Interviewer: What is the target, and where is its site?

Designer: It is a DUF2541 family protein from Pantoea, and the site is a patch of strands and neighboring loops. Every structure and binding outcome here is computed rather than measured.

Interviewer: The target sequence is: MLKKIILITSLIGLSAPAFAATQCGPFNLRTDKSGWFSVNGERAKTQKITFSKEKGDYANATVKLLVKNSKAPGMVDMELTNLEGKGLLRAQIVRTSQSQIRIRGLYDCEPAK

The starting antibody Fv is: VH: QVQLQESGPGLVKPSETLSLTCTVSGFSLSHYLLHWVRQAPGKGLEWLGVIATDEQKDYNTPFTSRLTISVDTSKNQFSLKLSSVTAADTAVYYCARSNIQAFDHWGQGTLVTVSS VL: EIVLTQSPDFQSVTPKEKVTITCRASQSVEKYLHWYQQKPDQSPKLLIKHASQLVSGIPSRFSGSGSGTDFTLTINSLEAEDAATYYCQQSYVYPKTFGQGTKLEIK

Predicted structure:
């Protein structure tokens, strides 16, 4: 078990970005060479990646992002949940005041170019 | 086969709460978004809201204060509650599933009449 | 909110003729526009997804085209069974919205 995991991890870490570009409705998600996420060309301010199976298995992962809203002031919280390669993106505007109406969107995902 | 079926009372009194259930089968709830859409007699289609199995949801703006959508994965059901109904809420109510944002399967619809 | 405007609202057509229905979006929806057929007393039925992708089981006389703001549903040789109301729907942003519908009748 450990020998196979170590070999797989080494090969993955040396070859290419683990996350394939993904389209979730109007949101294009991709990573740079270092593995840092961008959404529609905006580099995420923060990211947290949790794997539900093997480390580096993006087909079974949750990716939490905070990214600048490209169309209006403010930030967008995003959570991509991949289960067996099927992705669901939750996006929601981070409120800057208690009176601001919370708006969010739910999108299923497909491979992107 | 993918199936969705709406159920609930066909008659609701004004000011009361409209309550509907959609029972689903033939697909994994965790992979799809579930929607409610309605159609007033002789009118077009109006999207009401969406829910995912983790309880994340979104409602069309006119309904944000009156609408509650919920899901019960153990029963393969999701539900709609619309409070403070008026005659304007008389419609055929559809549940639907989306796949890559298209509504690929719909229930048969159930007519709800708001009348005293 | 994205408004979808269909044209025409109503059309009476002869069987075997070509029918064209348009849908114009108030802002770009890219390819995230879908077409539905609804016959009297039935639920909507998905015909075309993502502007141009014919759904499995839908007759090949149906086709869709367009991107951005201007979209077209075409029925190349109308059959009597195609008498229905047709709706476009965008899924690009929330809230999801539908066109007002185009009713087709057979002459």
């Amino acid at each position: 078990m450990l020998k196979k995991i170590i070999l797989i991890t080494s090969l993955i870490g040396l070859s290419a970005p683990a996350f394939a570009a993904t389209q979730c409705g109007p949101f294009n998600l991709r990573t740079d060479k270092s593995g840092w996420f961008s959404v529609n060309g905006e580099r995420a301010k923060t990211q947290k990646i949790t794997f539900s199976k093997e480390k580096g298995d993006y087909a079974n992962a949750t990716v939490k992002l905070l990214v600048k809203n490209s169309k209006a002031p403010g930030m967008v919280d995003m959570e991509l949940t991949n289960l067996e390669g099927k992705g669901l993106l939750r996006a929601q505007i981070v409120r800057t005041s208690q009176s601001q109406i919370r708006i969010r969107g739910l999108y299923d995902c497909e491979p992107a170019k | 086969q993918v199936q969705l079926q709406e159920s609930g009372p066909g008659l609701v009194k004004p000011s009361e709460t409209l309550s509907l259930t959609c029972t689903v089968s033939g697909f994994s709830l965790s992979h799809y978004l579930l929607h409610w859409v309605r159609q007033a007699p002789g009118k077009g289609l109006e999207w009401l809201g969406v829910i995912a199995t983790d309880e994340q949801k979104d409602y069309n703006t006119p309904f944000t204060s009156r609408l509650t959508i919920s899901v019960d994965t153990s029963k393969n059901q999701f539900s709609l509650k619309l409070s403070s109904v008026t005659a304007a809420d008389t419609a055929v109510y559809y549940c639907a599933r989306s796949n890559i944002q298209a509504f690929d399967h719909w229930g048969q619809g159930t007519l709800v009449t708001v009348s005293s | 909110e994205i408004v979808l405007t269909q044209s025409p609202d109503f059309q009476s057509v002869t069987p075997k003729e070509k029918v064209t229905i348009t849908c114009r979006a108030s802002q770009s929806v890219e390819k995230y526009l879908h077409w539905y057929q609804q016959k009297p007393d039935q639920s909507p039925k998905l015909l075309i997804k993502h502007a141009s992708q014919l759904v499995s089981g839908i007759p090949s006389r149906f086709s869709g085209s367009g991107s951005g703001t201007d979209f077209t549903l075409t029925i190349n040789s109308l059959e009597a069974e195609d008498a229905a109301t047709y709706y476009c729907q965008q899924s690009y942003v929330y809230p999801k919205t539908f066109g007002q519908g185009t009713k087709l009748e057979i002459k």

HC and LC mark its heavy and light chains, and numbering is sequential along each chain. What does HC p.Asn99Asp do?

Designer: HC Asn99, in CDR-H3, hydrogen-bonds to target Lys86. The calculation strongly disfavors the variant and gives it no reliable pose. Repulsion from nearby target Asp108 may be responsible.

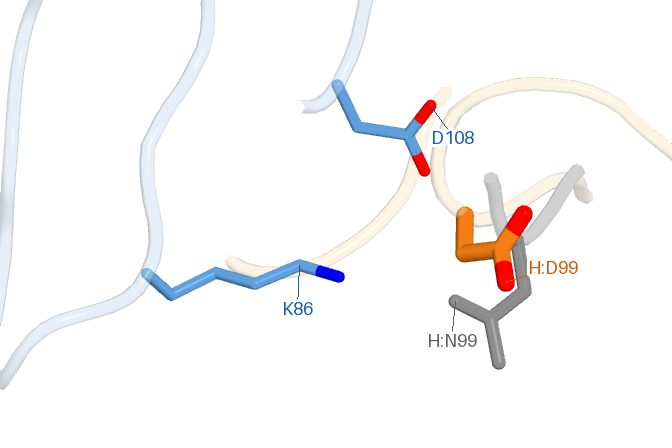
HC p.Asn99Asp is overlaid on the earlier pose, with the old side chain gray, the new one orange, and target Lys86 and Asp108 blue. These views use one predicted model apiece and draw its polar contacts as dashes; only those that persist from model to model count as bonds in the text.

Interviewer: And HC p.Leu33Trp with LC p.Tyr92Ile?

Designer: HC Leu33, in CDR-H1, rests against target Leu88, Leu106 and Tyr107, and LC Tyr92, in CDR-L3, against target Pro26. Predicted binding is far weaker, with no dependable structure. Tryptophan may crowd the hydrophobic patch, but either edit could be the cause.

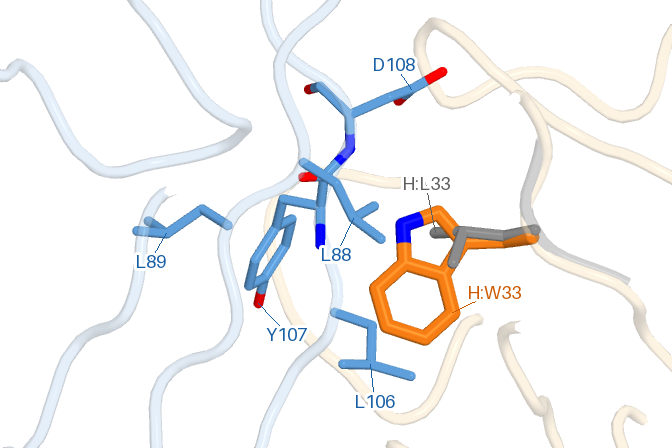
HC p.Leu33Trp is overlaid on the earlier pose beside target Leu88, Leu106 and Tyr107.

Interviewer: What about HC p.Asp58Trp with LC p.Tyr32Phe?

Designer: HC Asp58, in CDR-H2, grazes target Arg104 and Gly105. LC Tyr32, in CDR-L1, touches target Gly25 and hydrogen-bonds to Glu110. The pair is predicted to destabilize the complex greatly. Without a trustworthy pose, added bulk and a lost hydroxyl are only possible explanations.

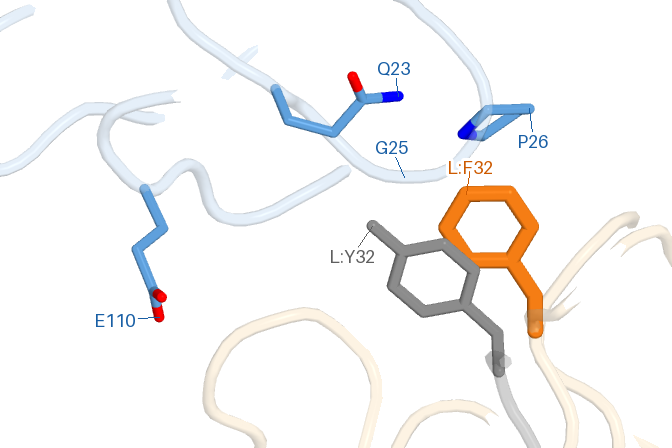
LC p.Tyr32Phe is shown with target Gly25, Pro26 and Glu110.

Interviewer: How does HC p.Gln56Asn fare?

Designer: HC Gln56, in CDR-H2, lies against target Arg90 and Leu106. Predicted binding is stronger, so this variant replaces the start as the template, the design that receives further edits. The shorter amide touches the same residues, leaving the gain unexplained.

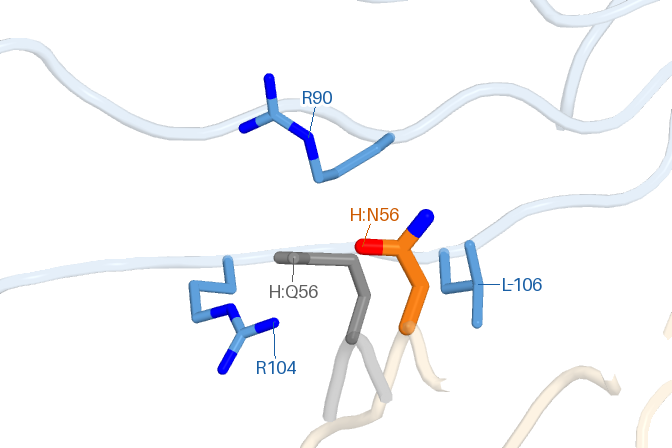
HC p.Gln56Asn is shown with target Arg90 and Leu106.

Interviewer: And HC p.Gln101Tyr?

Designer: HC Gln101, in CDR-H3, contacts target Tyr107 and hydrogen-bonds with Asp108 through both backbone and side chain. The edit is heavily disfavored by the calculation, and no clear pose emerges. A bulky ring probably cannot reproduce the amide's bonding.

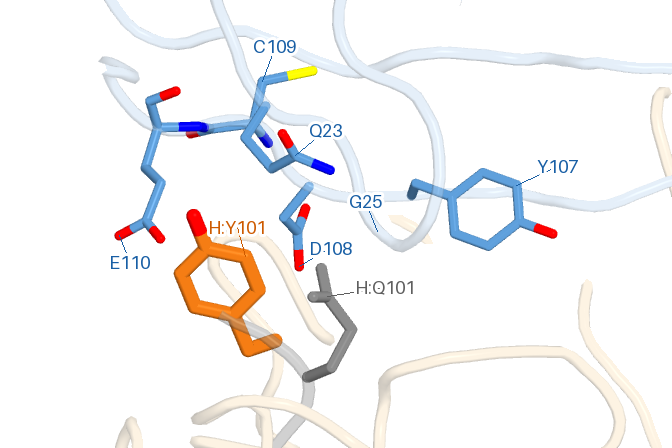
HC p.Gln101Tyr is shown with target Tyr107 and Asp108.

Interviewer: What happens with HC p.Asn99Lys and HC p.Ile100Leu together?

Designer: In this template, HC Asn99 only brushes target Lys86 and Asp108. HC Ile100 meets target Glu110, and its backbone hydrogen-bonds to Asp108. The pair is predicted to stabilize the complex, and both edits enter the template.

Leucine keeps those contacts and lysine just reaches target Asp108, while HC Gln101 loses its backbone-mediated bonds to that residue. Positive charge near an acid may help, but neither edit can be credited alone.

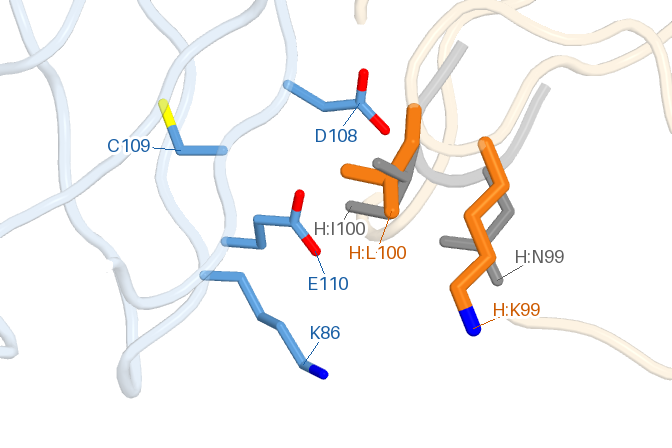
HC p.Asn99Lys and HC p.Ile100Leu are shown with target Lys86, Asp108 and Glu110.

Interviewer: And HC p.Gln101Leu with LC p.Glu30Asp?

Designer: HC Gln101 still touches target Tyr107 and bonds to Asp108, while LC Glu30, in CDR-L1, forms a salt bridge with target Lys71. Predicted binding is weaker. Leucine sits against target Gly25 and Tyr107 without the hydrogen bond, and the shorter aspartate makes no lasting contact. Either polar loss could matter.

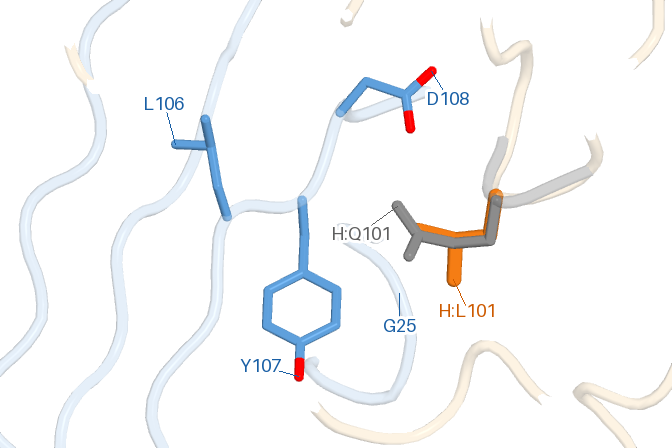
HC p.Gln101Leu is shown with target Gly25, Tyr107 and Asp108.

Interviewer: What about HC p.Asn56Trp?

Designer: HC Asn56 now leans on target Leu106. The calculation disfavors the edit, although tryptophan reaches both target Arg90 and Leu106. The contacts do not show why; perhaps so large a ring fits awkwardly.

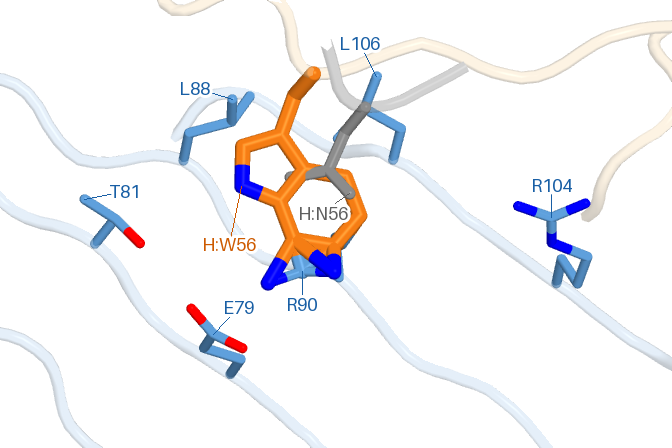
HC p.Asn56Trp is shown with target Leu88, Arg90 and Leu106.

Interviewer: And HC p.Leu100Ser?

Designer: HC Leu100 touches target Glu110 and bonds through its backbone to Asp108. Predicted binding is essentially unchanged, so the template stays. Serine retains the backbone bond and hydrogen-bonds to target Glu110, possibly offsetting the lost packing.

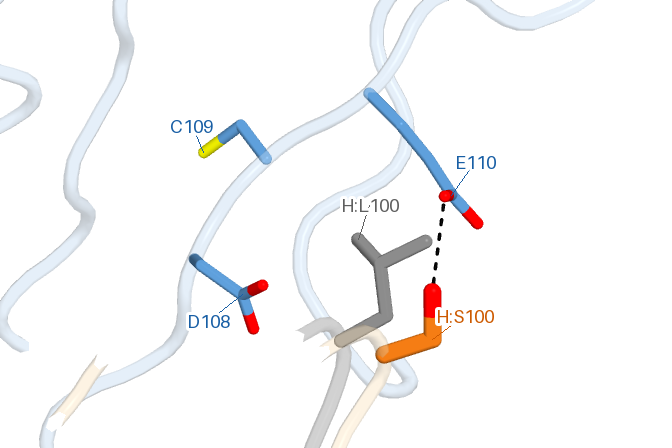
HC p.Leu100Ser is shown with target Asp108 and Glu110.

Interviewer: What does LC p.Tyr94Leu do?

Designer: LC Tyr94, in CDR-L3, covers target Gly105, Leu106 and Tyr107 and hydrogen-bonds to the Leu106 backbone. The variant is strongly favored by the calculation and becomes the template.

Leucine nestles against target Arg104 and Gly105, forming a backbone-to-backbone hydrogen bond with Arg104. Target Arg90 gains a salt bridge with HC Asp58 and a bond to the HC Lys57 backbone. HC Asn56 picks up target Leu88, while HC Leu33 loses target Leu106. The smaller nonpolar side chain may let both chains settle differently on the strands.

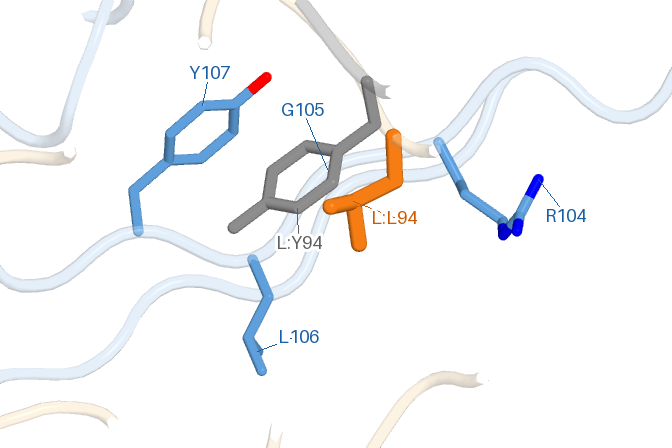
LC p.Tyr94Leu is shown with target Arg104, Gly105, Leu106 and Tyr107.

Interviewer: How about HC p.Asn56Thr with LC p.Tyr92Phe?

Designer: HC Asn56 contacts target Leu88 and hydrogen-bonds to Arg90. LC Tyr92 rests on target Pro26, its backbone bonded to Tyr107. The calculation shows no clear preference, and neither edit is kept. Threonine trades the hydrogen bond for contact with target Leu106. Phenylalanine preserves tyrosine's contacts, suggesting the hydroxyl is dispensable.

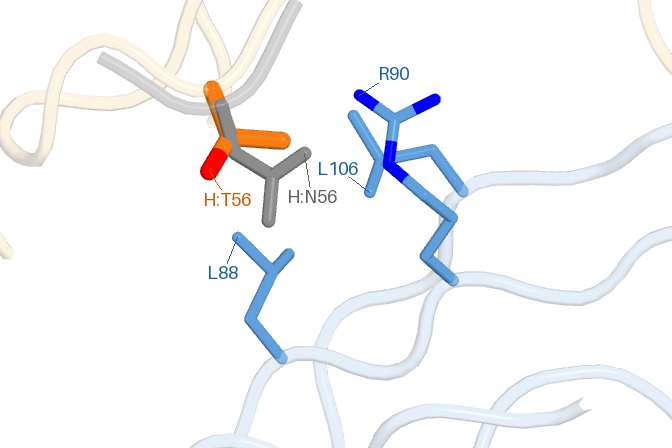
HC p.Asn56Thr is shown with target Leu88, Arg90 and Leu106.

Interviewer: And HC p.Lys57Ser?

Designer: HC Lys57, in CDR-H2, bonds to target Arg90 through its backbone. Predicted binding holds about level, leaving the template as it is. Serine makes the same bond, so the side chain probably contributes little.

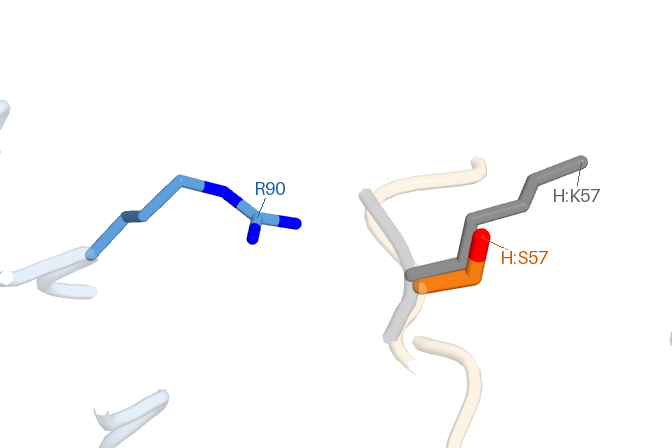
HC p.Lys57Ser is shown with target Arg90.

Interviewer: What about LC p.Leu94Asp?

Designer: LC Leu94 lies against target Arg104 and Gly105, sharing a backbone bond with Arg104. This edit is predicted to destabilize the complex severely. The local contacts survive, but HC Asp58 loses its salt bridge to target Arg90. A partly buried carboxylate may be costly to strip of water, or may disturb neighboring charge pairs.

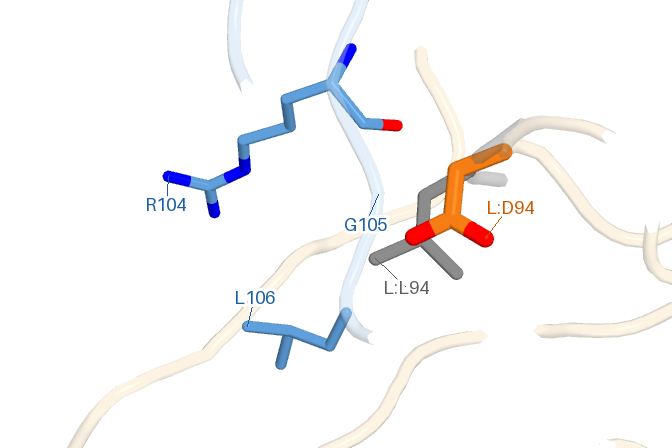
LC p.Leu94Asp is shown with target Arg104 and Gly105.

Interviewer: And HC p.His31Asp with LC p.Tyr32Phe?

Designer: HC His31, in CDR-H1, touches target Lys86. LC Tyr32 now meets target Gly25 and Pro26 and bonds to the Gly25 backbone. Predicted binding is much the same, and the template stands.

Target Lys86 gains a salt bridge with the aspartate and a hydrogen bond with HC Ser30, while phenylalanine keeps the packing but loses the bond. These effects may cancel, or each may be small.

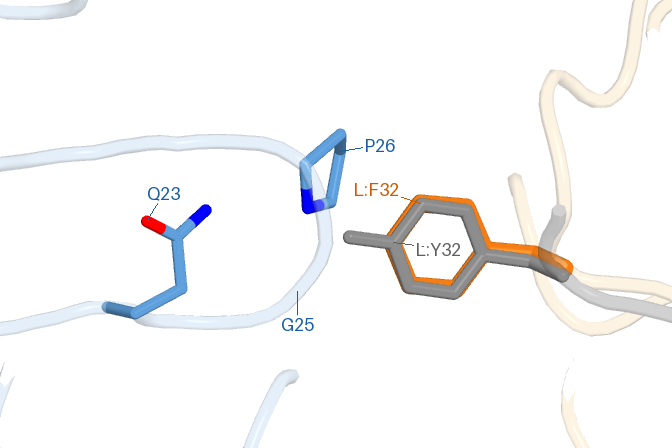
LC p.Tyr32Phe is shown with target Gln23, Gly25 and Pro26.

Interviewer: How does HC p.Asn56Gln fare?

Designer: HC Asn56 still contacts target Leu88 and bonds to Arg90. The reversal is about neutral in the calculation, so asparagine stays. Glutamine keeps both contacts and adds a hydrogen bond to target Thr81. Asparagine's earlier advantage apparently depends on the surrounding interface.

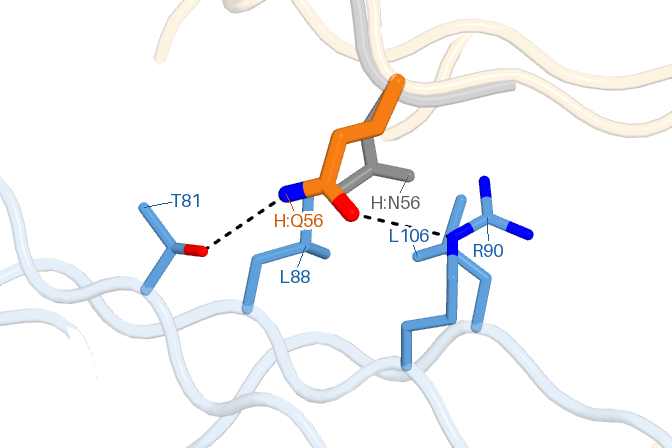
HC p.Asn56Gln is shown with target Thr81, Leu88 and Arg90.

Interviewer: Which design is best overall?

Designer: The template carrying HC p.Gln56Asn, HC p.Asn99Lys, HC p.Ile100Leu and LC p.Tyr94Leu. Its predicted binding is far stronger than the starting design's, and its interface is modelled with confidence.

Its sequence is: VH: QVQLQESGPGLVKPSETLSLTCTVSGFSLSHYLLHWVRQAPGKGLEWLGVIATDENKDYNTPFTSRLTISVDTSKNQFSLKLSSVTAADTAVYYCARSKLQAFDHWGQGTLVTVSS VL: EIVLTQSPDFQSVTPKEKVTITCRASQSVEKYLHWYQQKPDQSPKLLIKHASQLVSGIPSRFSGSGSGTDFTLTINSLEAEDAATYYCQQSYVLPKTFGQGTKLEIK

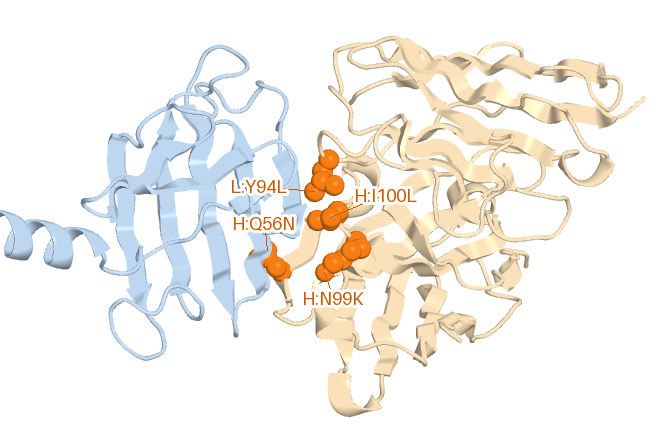
The whole final complex shows the target pale blue, the binder pale orange, and side chains differing from the start as orange spheres.

Interviewer: What does this target want from a binder?

Designer: The predictions favor nonpolar leucine at LC position 94, its backbone paired with target Arg104, and glutamine's amide at HC position 101, bonded to target Asp108. In the favored model, acids meet basic residues: HC Asp58 pairs with target Arg90 and Arg104, and LC Glu30 with target Lys71. HC Leu33 covers target Leu88, and aromatic rings at LC positions 32 and 92 cover target Gly25 and Pro26. Those acids, rings and HC Leu33 change only in paired edits, so their individual importance is uncertain.

Backbone bonds appear to carry HC positions 57 and 100, where serine is tolerated, and HC position 56 accepts modest polar side chains. The predictions argue against aspartate at HC position 99 or LC position 94, and against bulky rings at HC positions 56 and 101 or LC position 94.